Side-chain swaps in a minibinder against a Bradyrhizobium sensor histidine kinase

The target is a sensor histidine kinase from Bradyrhizobium, possibly a single domain of it.

Target sequence: MSDDVGTVALDQYLVELCREITAASSSADQAWTIAVDADPLVIRTDLAVPLGLIVNELVTNAIQHSQPSSRGGRVQIALKTAPDRFSISVSDEGNGTPLHADTQPSGIGARMIDAFARQIDATITNGRSSAGYSVRVTVPRCADRALRT

Starting binder sequence: MFRLKGFDEEKLDEIREKLRKVSPNGDKELEIIRDIAEDSSEDEARRLYNRFFRRIERQIKYLLN

Co-folded model of the target and the binder:
């Protein structure tokens, strides 16, 4: 039952995912840097699939919402672990007050994020700070264990 | 069925089979995308399918090594 399910190092998976997004999002006129600060964590691949879709959309949104007046920028991804949960945060390091997130302009991406988060019992929280705008995905560790049983 | 105008049906079956190798619940991801596409305009659904299939194919390739 659980012996046949693959696992992946989520910290390494996030680095690879971000490398591909950076390559796809950068051009001669716009240079994007994505920094990953990730605790080591191994999870099942069937949790990694929806999680990767969520992160991909979050990073793409951060790039798109920062772009209109800048010639590139920086996105930071942090993976933090705790005994009963782990979280992934995606934040921009832009002007300190990203705005235009107050409306839901027919965000098909937002619907994807919410649906995949529900699939894995994750909680999505948005935060604004003097450092910028961020989105945090918090996943209970039992979601990984439930897939094993 | 007619919501798949952004991708041919053979590609969908191919991705489903690959998804099942990394996720026993691989059909759930496809069901989520289909439900969203059905509530979307044809142009949005096409862009959604293209975005999803490209991303998931890259993820599966990485996860399978």
């Amino acid at each position: 039952m659980s012996d046949d399910v693959g696992t992946v190092a989520l910290d390494q998976y996030l680095v690879e995912l971000c490398r591909e997004i950076t390559a796809a999002s950068s051009s001669a006129d716009q240079a994007w840097t994505i920094a990953v600060d990730a605790d080591p964590l191994v999870i099942r691949t069937d949790l990694a699939v929806p999680l990767g879709l969520i992160v991909n959309e979050l990073v793409t949104n951060a790039i798109q919402h920062s772009q209109p007046s800048s010639r590139g920028g920086r996105v930071q991804i942090a993976l933090k672990t705790a005994p009963d949960r782990f979280s992934i945060s995606v934040s921009d390091e832009g002007n300190g007050t990203p705005l235009h997130a107050d409306t839901q302009p027919s965000g098909i991406g937002a619907r994807m994020i919410d649906a995949f988060a529900r699939q894995i019992d994750a909680t999505i929280t948005n935060g604004r700070s003097s450092a910028g705008y961020s989105v945090r995905v918090t996943v209970p560790r039992c979601a990984d264990r439930a897939l094993r049983t | 069925m007619f919501r798949l105008k952004g991708f041919d049906e053979e590609k969908l079956d191919e991705i489903r089979e690959k998804l099942r190798k990394v996720s026993p619940n691989g059909d759930k991801e496809l069901e989520i995308i289909r439900d969203i596409a059905e509530d979307s305009s044809e142009d949005e659904a096409r862009r959604l399918y293209n975005r999803f299939f490209r991303r998931i194919e890259r993820q599966i390739k990485y996860l399978l090594n």

All structures and outcomes here are computed, and none is measured experimentally.

Round 1 applies I32Y/D39E to the binder's second helix, where Ile32 rests on target Ala115 and Phe116 and Asp39 forms a salt bridge with target Arg111. Computed binding goes down. Tyr32 adds target Gln119 and Glu39 keeps the bridge, so these contacts do not explain the decline.

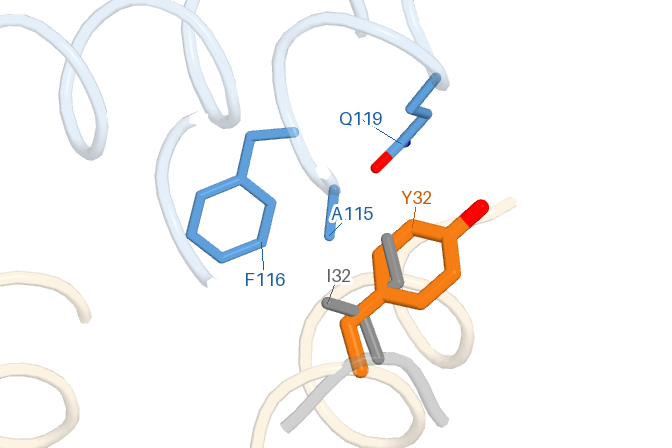
I32Y near target Ala115, Phe116 and Gln119, with the old side chain gray, the new one orange and the target blue. These views use one predicted model apiece and draw its polar contacts as dashes; a bond that most other predictions lack is treated as absent in the text.

Round 2 makes L48F/Q59H in the third helix. Leu48 lies against target Ile108 and Met112, while Gln59 touches target Leu53 and hydrogen-bonds to Tyr13 and the Gly52 backbone. The variant is predicted to bind more weakly. Phe48 keeps both partners, but His59 trades Leu53 and the backbone bond for target Leu17 and Asn56. A polar ring may fit this largely nonpolar patch poorly.

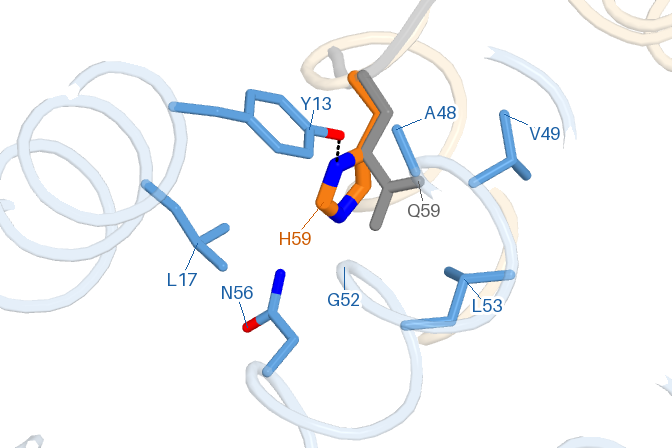
Q59H with target Tyr13, Leu17, Gly52, Leu53 and Asn56.

In round 3, I33Y/I36M replaces two isoleucines that together cover target Ile108, Arg111, Met112 and Phe116. Predicted affinity decreases sharply. Tyr33 finds no stable partner and Met36 loses Ile108, which probably leaves this hydrophobic surface less well covered.

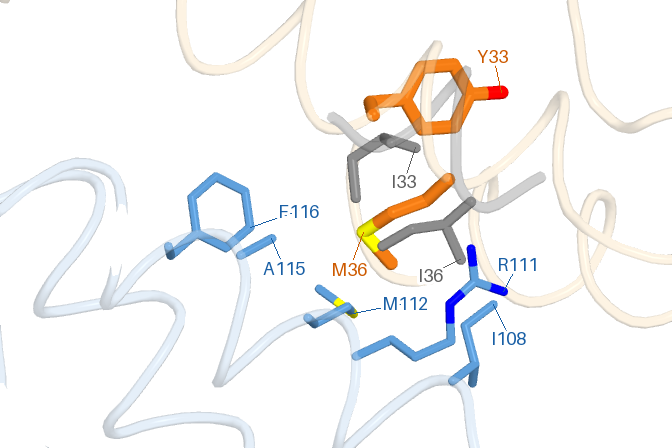
I33Y/I36M with target Ile108, Arg111, Met112 and Phe116.

Round 4 tests V22Q/R55A. Val22, in the first helix, makes backbone hydrogen bonds with target Thr45 and Asp46. Arg55, in the third, hydrogen-bonds to target Asn56 and Thr60 and pairs with Glu57. By the model, this design is less likely to bind. Gln22 merely touches Thr45, and Ala55 only Asn56, so lost polar bonds at either site could be responsible.

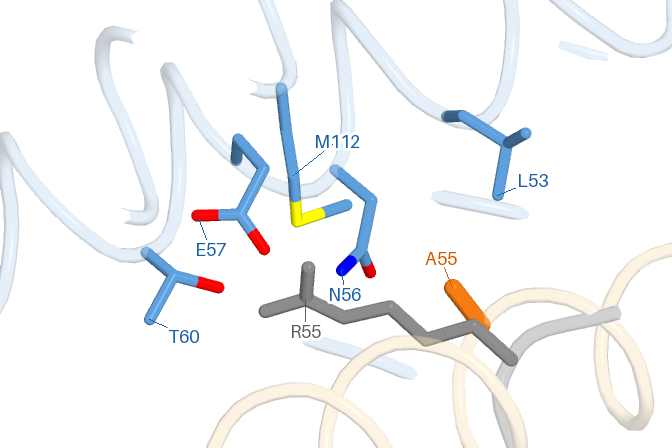
R55A with target Asn56, Glu57 and Thr60.

Round 5 brings I32W/Y62H, changing the binder's contact with target Ala115 and Phe116 and the third-helix tyrosine lying on target Tyr13 and Glu16. The design is predicted to bind far worse, and no reliable complex emerges. Tryptophan may be too bulky, or histidine may cover less surface.

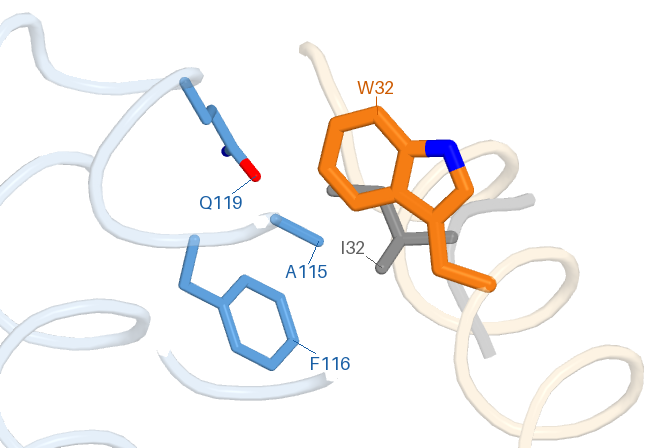
I32W with target Ala115, Phe116 and Gln119.

For round 6 the swaps are I33P/E44V. Ile33 meets target Met112 and Phe116, and Glu44, early in the third helix, touches target Ile108. Computed binding goes down steeply, and the binder's placement is uncertain. Proline lacks a backbone amide hydrogen and plausibly disrupts the second helix.

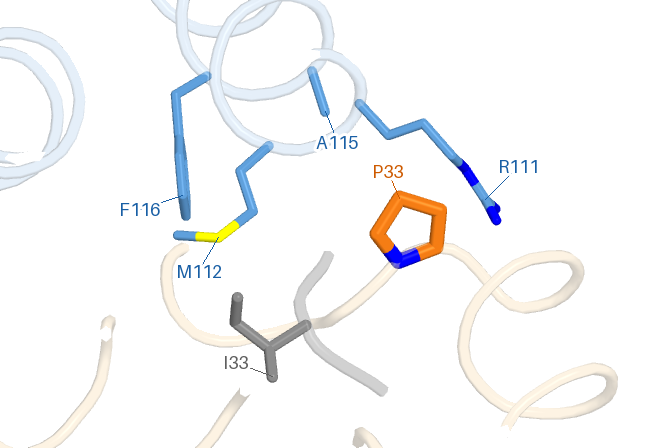
I33P laid onto the earlier design's pose, with target Met112 and Phe116.

Round 7, E44P/Q59K, alters the binder residue touching target Ile108 and the glutamine beside target Tyr13, Gly52 and Leu53. The model finds binding much less likely and settles on no convincing arrangement. A charge in the nonpolar patch could be costly, as could a helical proline.

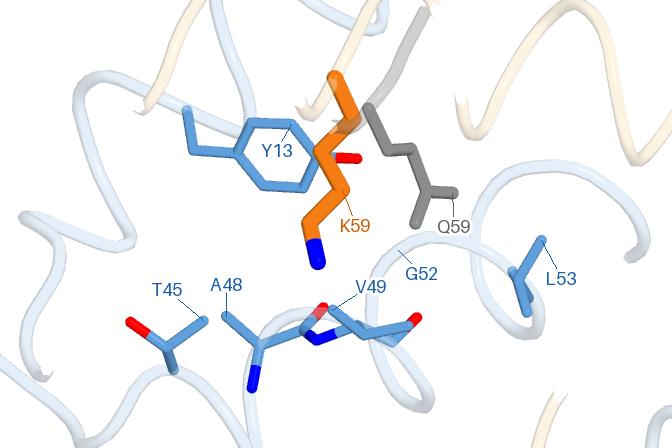
Q59K with target Tyr13, Val49, Gly52 and Leu53.

Round 8 combines F52M/Q59I. Third-helix Phe52 contacts target Leu53, a partner it shares with the hydrogen-bonding Gln59. Predicted affinity increases, and this design becomes the current lead. Met52 engages target Met112 instead, while Ile59 nestles among target Tyr13, Val49, Gly52 and Leu53. A branched hydrocarbon may suit this patch well enough to outweigh the lost hydrogen bonds, though the swaps cannot be credited separately.

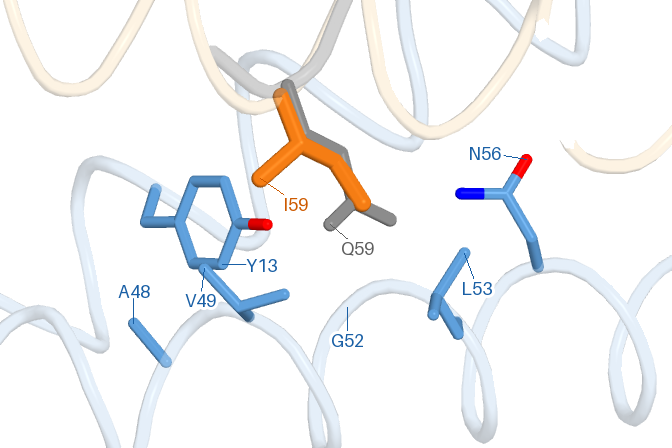
Q59I with target Tyr13, Val49, Gly52 and Leu53.

Round 9 adds I36L/R55S to the current lead, whose Ile36 sits on target Ile108, Arg111 and Met112 and whose Arg55 bonds to target Glu57 and Thr60. The result is predicted to bind much more weakly. Leu36 retains its partners, but Ser55 reaches only target Asn56, suggesting that the longer-range polar bonds are missed.

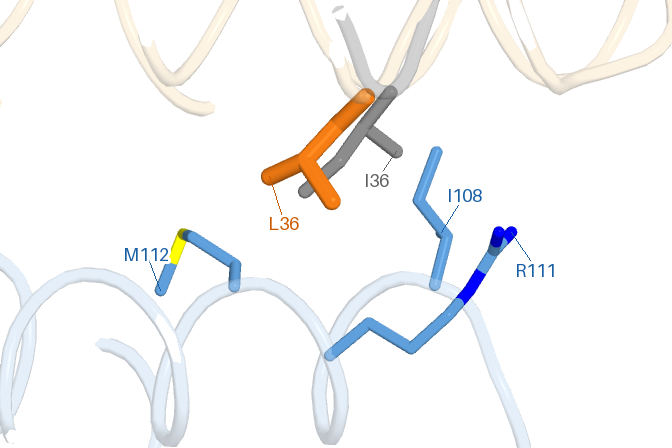
I36L with target Ile108, Arg111 and Met112.

Round 10 introduces L48F/I56L in the third helix, where Leu48 touches target Ile108 and Met112 and Ile56 touches target Leu53. Computed binding goes up, and both swaps carry forward into the current lead. Their partners are unchanged, but binder Ser40 gains a hydrogen bond to target Arg111 while a few contacts elsewhere lapse. Phenylalanine may fill more space, and leucine favors helices. Since L48F also appears in round 2, its companion swap evidently matters.

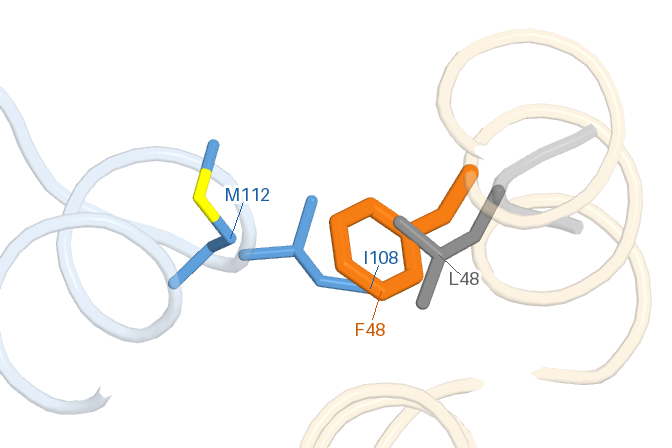
L48F with target Ile108 and Met112.

Round 11 tries I33F/I59L. Ile33 now contacts only target Phe116, and Ile59 meets target Tyr13, Val49, Gly52 and Leu53. The variant is predicted to bind worse than the current lead. Phe33 picks up Leu53 as binder Leu56 loses it, and Leu59 exchanges Val49 for target Leu17. Shape probably matters here as well as hydrophobicity.

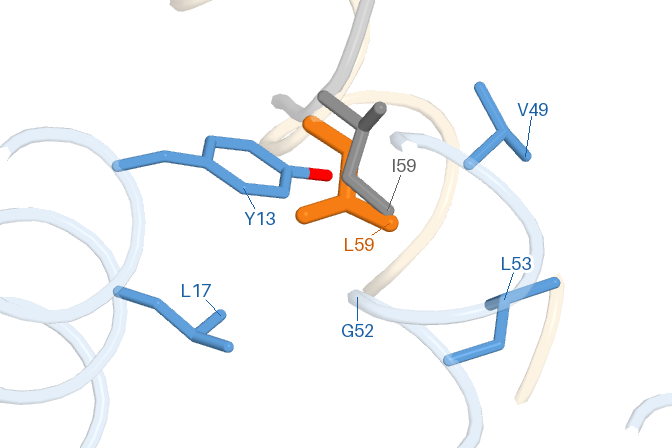
I59L with target Tyr13, Leu17, Val49, Gly52 and Leu53.

In round 12, F48H/R55W replaces the ring on target Ile108 and Met112 and the arginine bonded to target Glu57 and Thr60. Predicted affinity decreases greatly. His48 keeps its neighbors and hydrogen-bonds to Glu57, whereas Trp55 turns toward target Leu17, Glu20, Ile21 and Ala24. The new packing apparently cannot offset the lost arginine bonds, the more polar ring at position 48, or both.

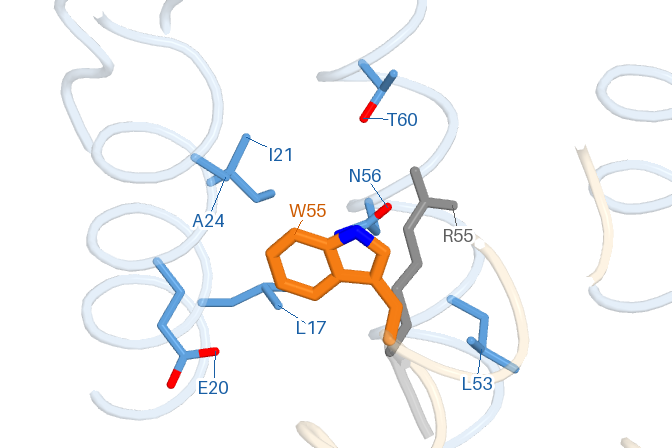
R55W with target Leu17, Glu20, Ile21, Ala24 and Asn56.

Round 13 makes E29A/R55M, removing a second-helix glutamate that lies on target Val49 and Phe116, along with the arginine paired with target Glu57. Computed binding goes down. Ala29 keeps only Phe116. Met55 still lies along target Leu53 and Asn56 but bonds to neither Glu57 nor Thr60, hinting that length alone is insufficient.

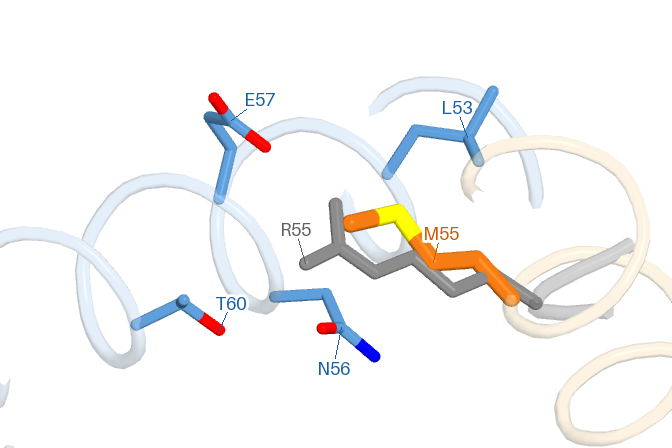
R55M with target Leu53, Asn56, Glu57 and Thr60.

Round 14, K18R/R34S, changes residues in the first and second helices that have no lasting contact with the target. Predicted affinity is essentially unchanged, and the current lead stays. Neither replacement engages the target, which likely explains the tolerance.

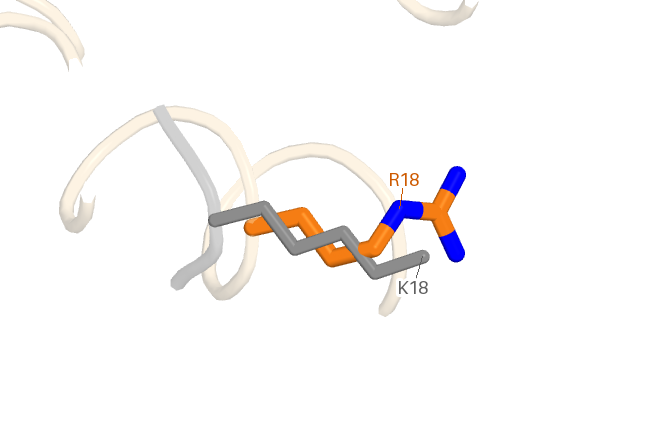
K18R, with no target residue close enough to be drawn.

Round 15 tests I32E/L63H. Ile32 contacts target Phe116 and Gln119, and Leu63, ending the third helix, meets target Val8, Thr45 and Ala48. The model makes this design far less likely to bind. Glu32 lies against target Ala115 and Phe116, and His63 loses Ala48. Polar groups on these mostly nonpolar surfaces probably shed water without adequate compensation.

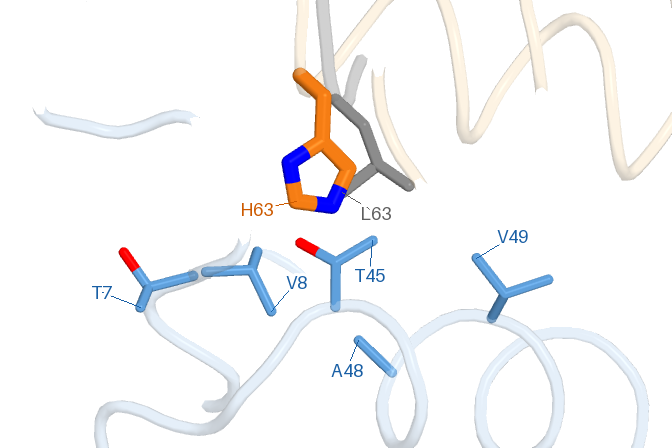
L63H with target Val8, Thr45 and Ala48.

Round 16 applies M52A/R55Y, replacing the methionine on target Met112 and the arginine bonded to target Glu57 and Thr60. Computed binding holds about level, so the current lead is retained. Ala52 only grazes target Leu53, but Tyr55 covers Leu53, Asn56 and Met112 and hydrogen-bonds to both Glu57 and Thr60. Tyrosine may thus take over the roles of both old side chains.

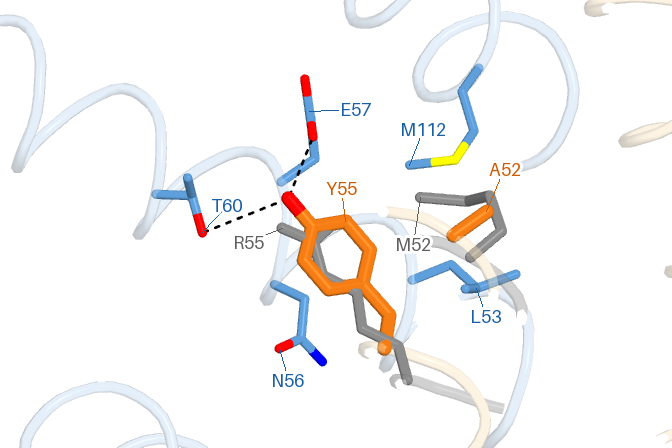
M52A/R55Y with target Leu53, Asn56, Glu57, Thr60 and Met112.

The best design overall comes from round 10 and carries L48F/F52M/I56L/Q59I. It is predicted to bind far more tightly than the starting binder, with a confidently modelled interface.

Final binder sequence: MFRLKGFDEEKLDEIREKLRKVSPNGDKELEIIRDIAEDSSEDEARRFYNRMFRRLERIIKYLLN

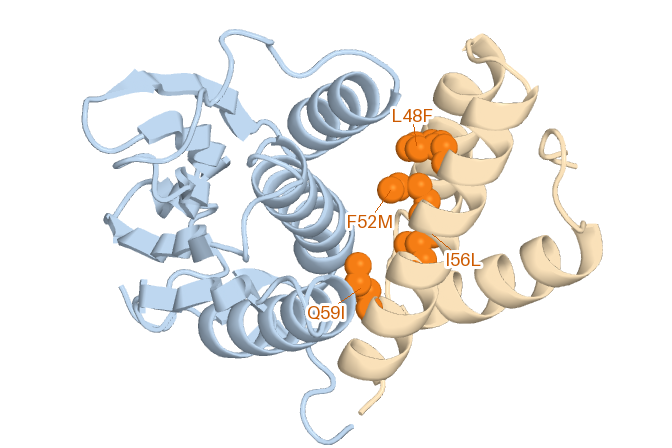
The final complex, with the target pale blue, the binder pale orange and side chains that differ from the start shown as orange spheres.

Against this target, the predictions favor two binder helices presenting well-fitted nonpolar side chains. Ile32, Ile33, Ile36, Phe48 and Met52 cover target Ile108, Met112 and Phe116, while Leu56, Ile59, Tyr62 and Leu63 cover the surface around target Leu53, Val49, Tyr13 and Val8. Position 55 appears to need a side chain that bonds to both target Glu57 and Thr60, either arginine or, alongside Ala52, tyrosine. Binder Asp39, Arg51 and Arg58 add salt bridges to target Arg111, Glu57 and Glu20, respectively.

Because every swap is tested in a pair, the cautions are inferences. The predictions disfavor aromatic rings at binder positions 32 and 33, prolines in the contacting helices, histidine or charged residues in place of the nonpolar contacts, and replacements at 55 that abandon its polar partners.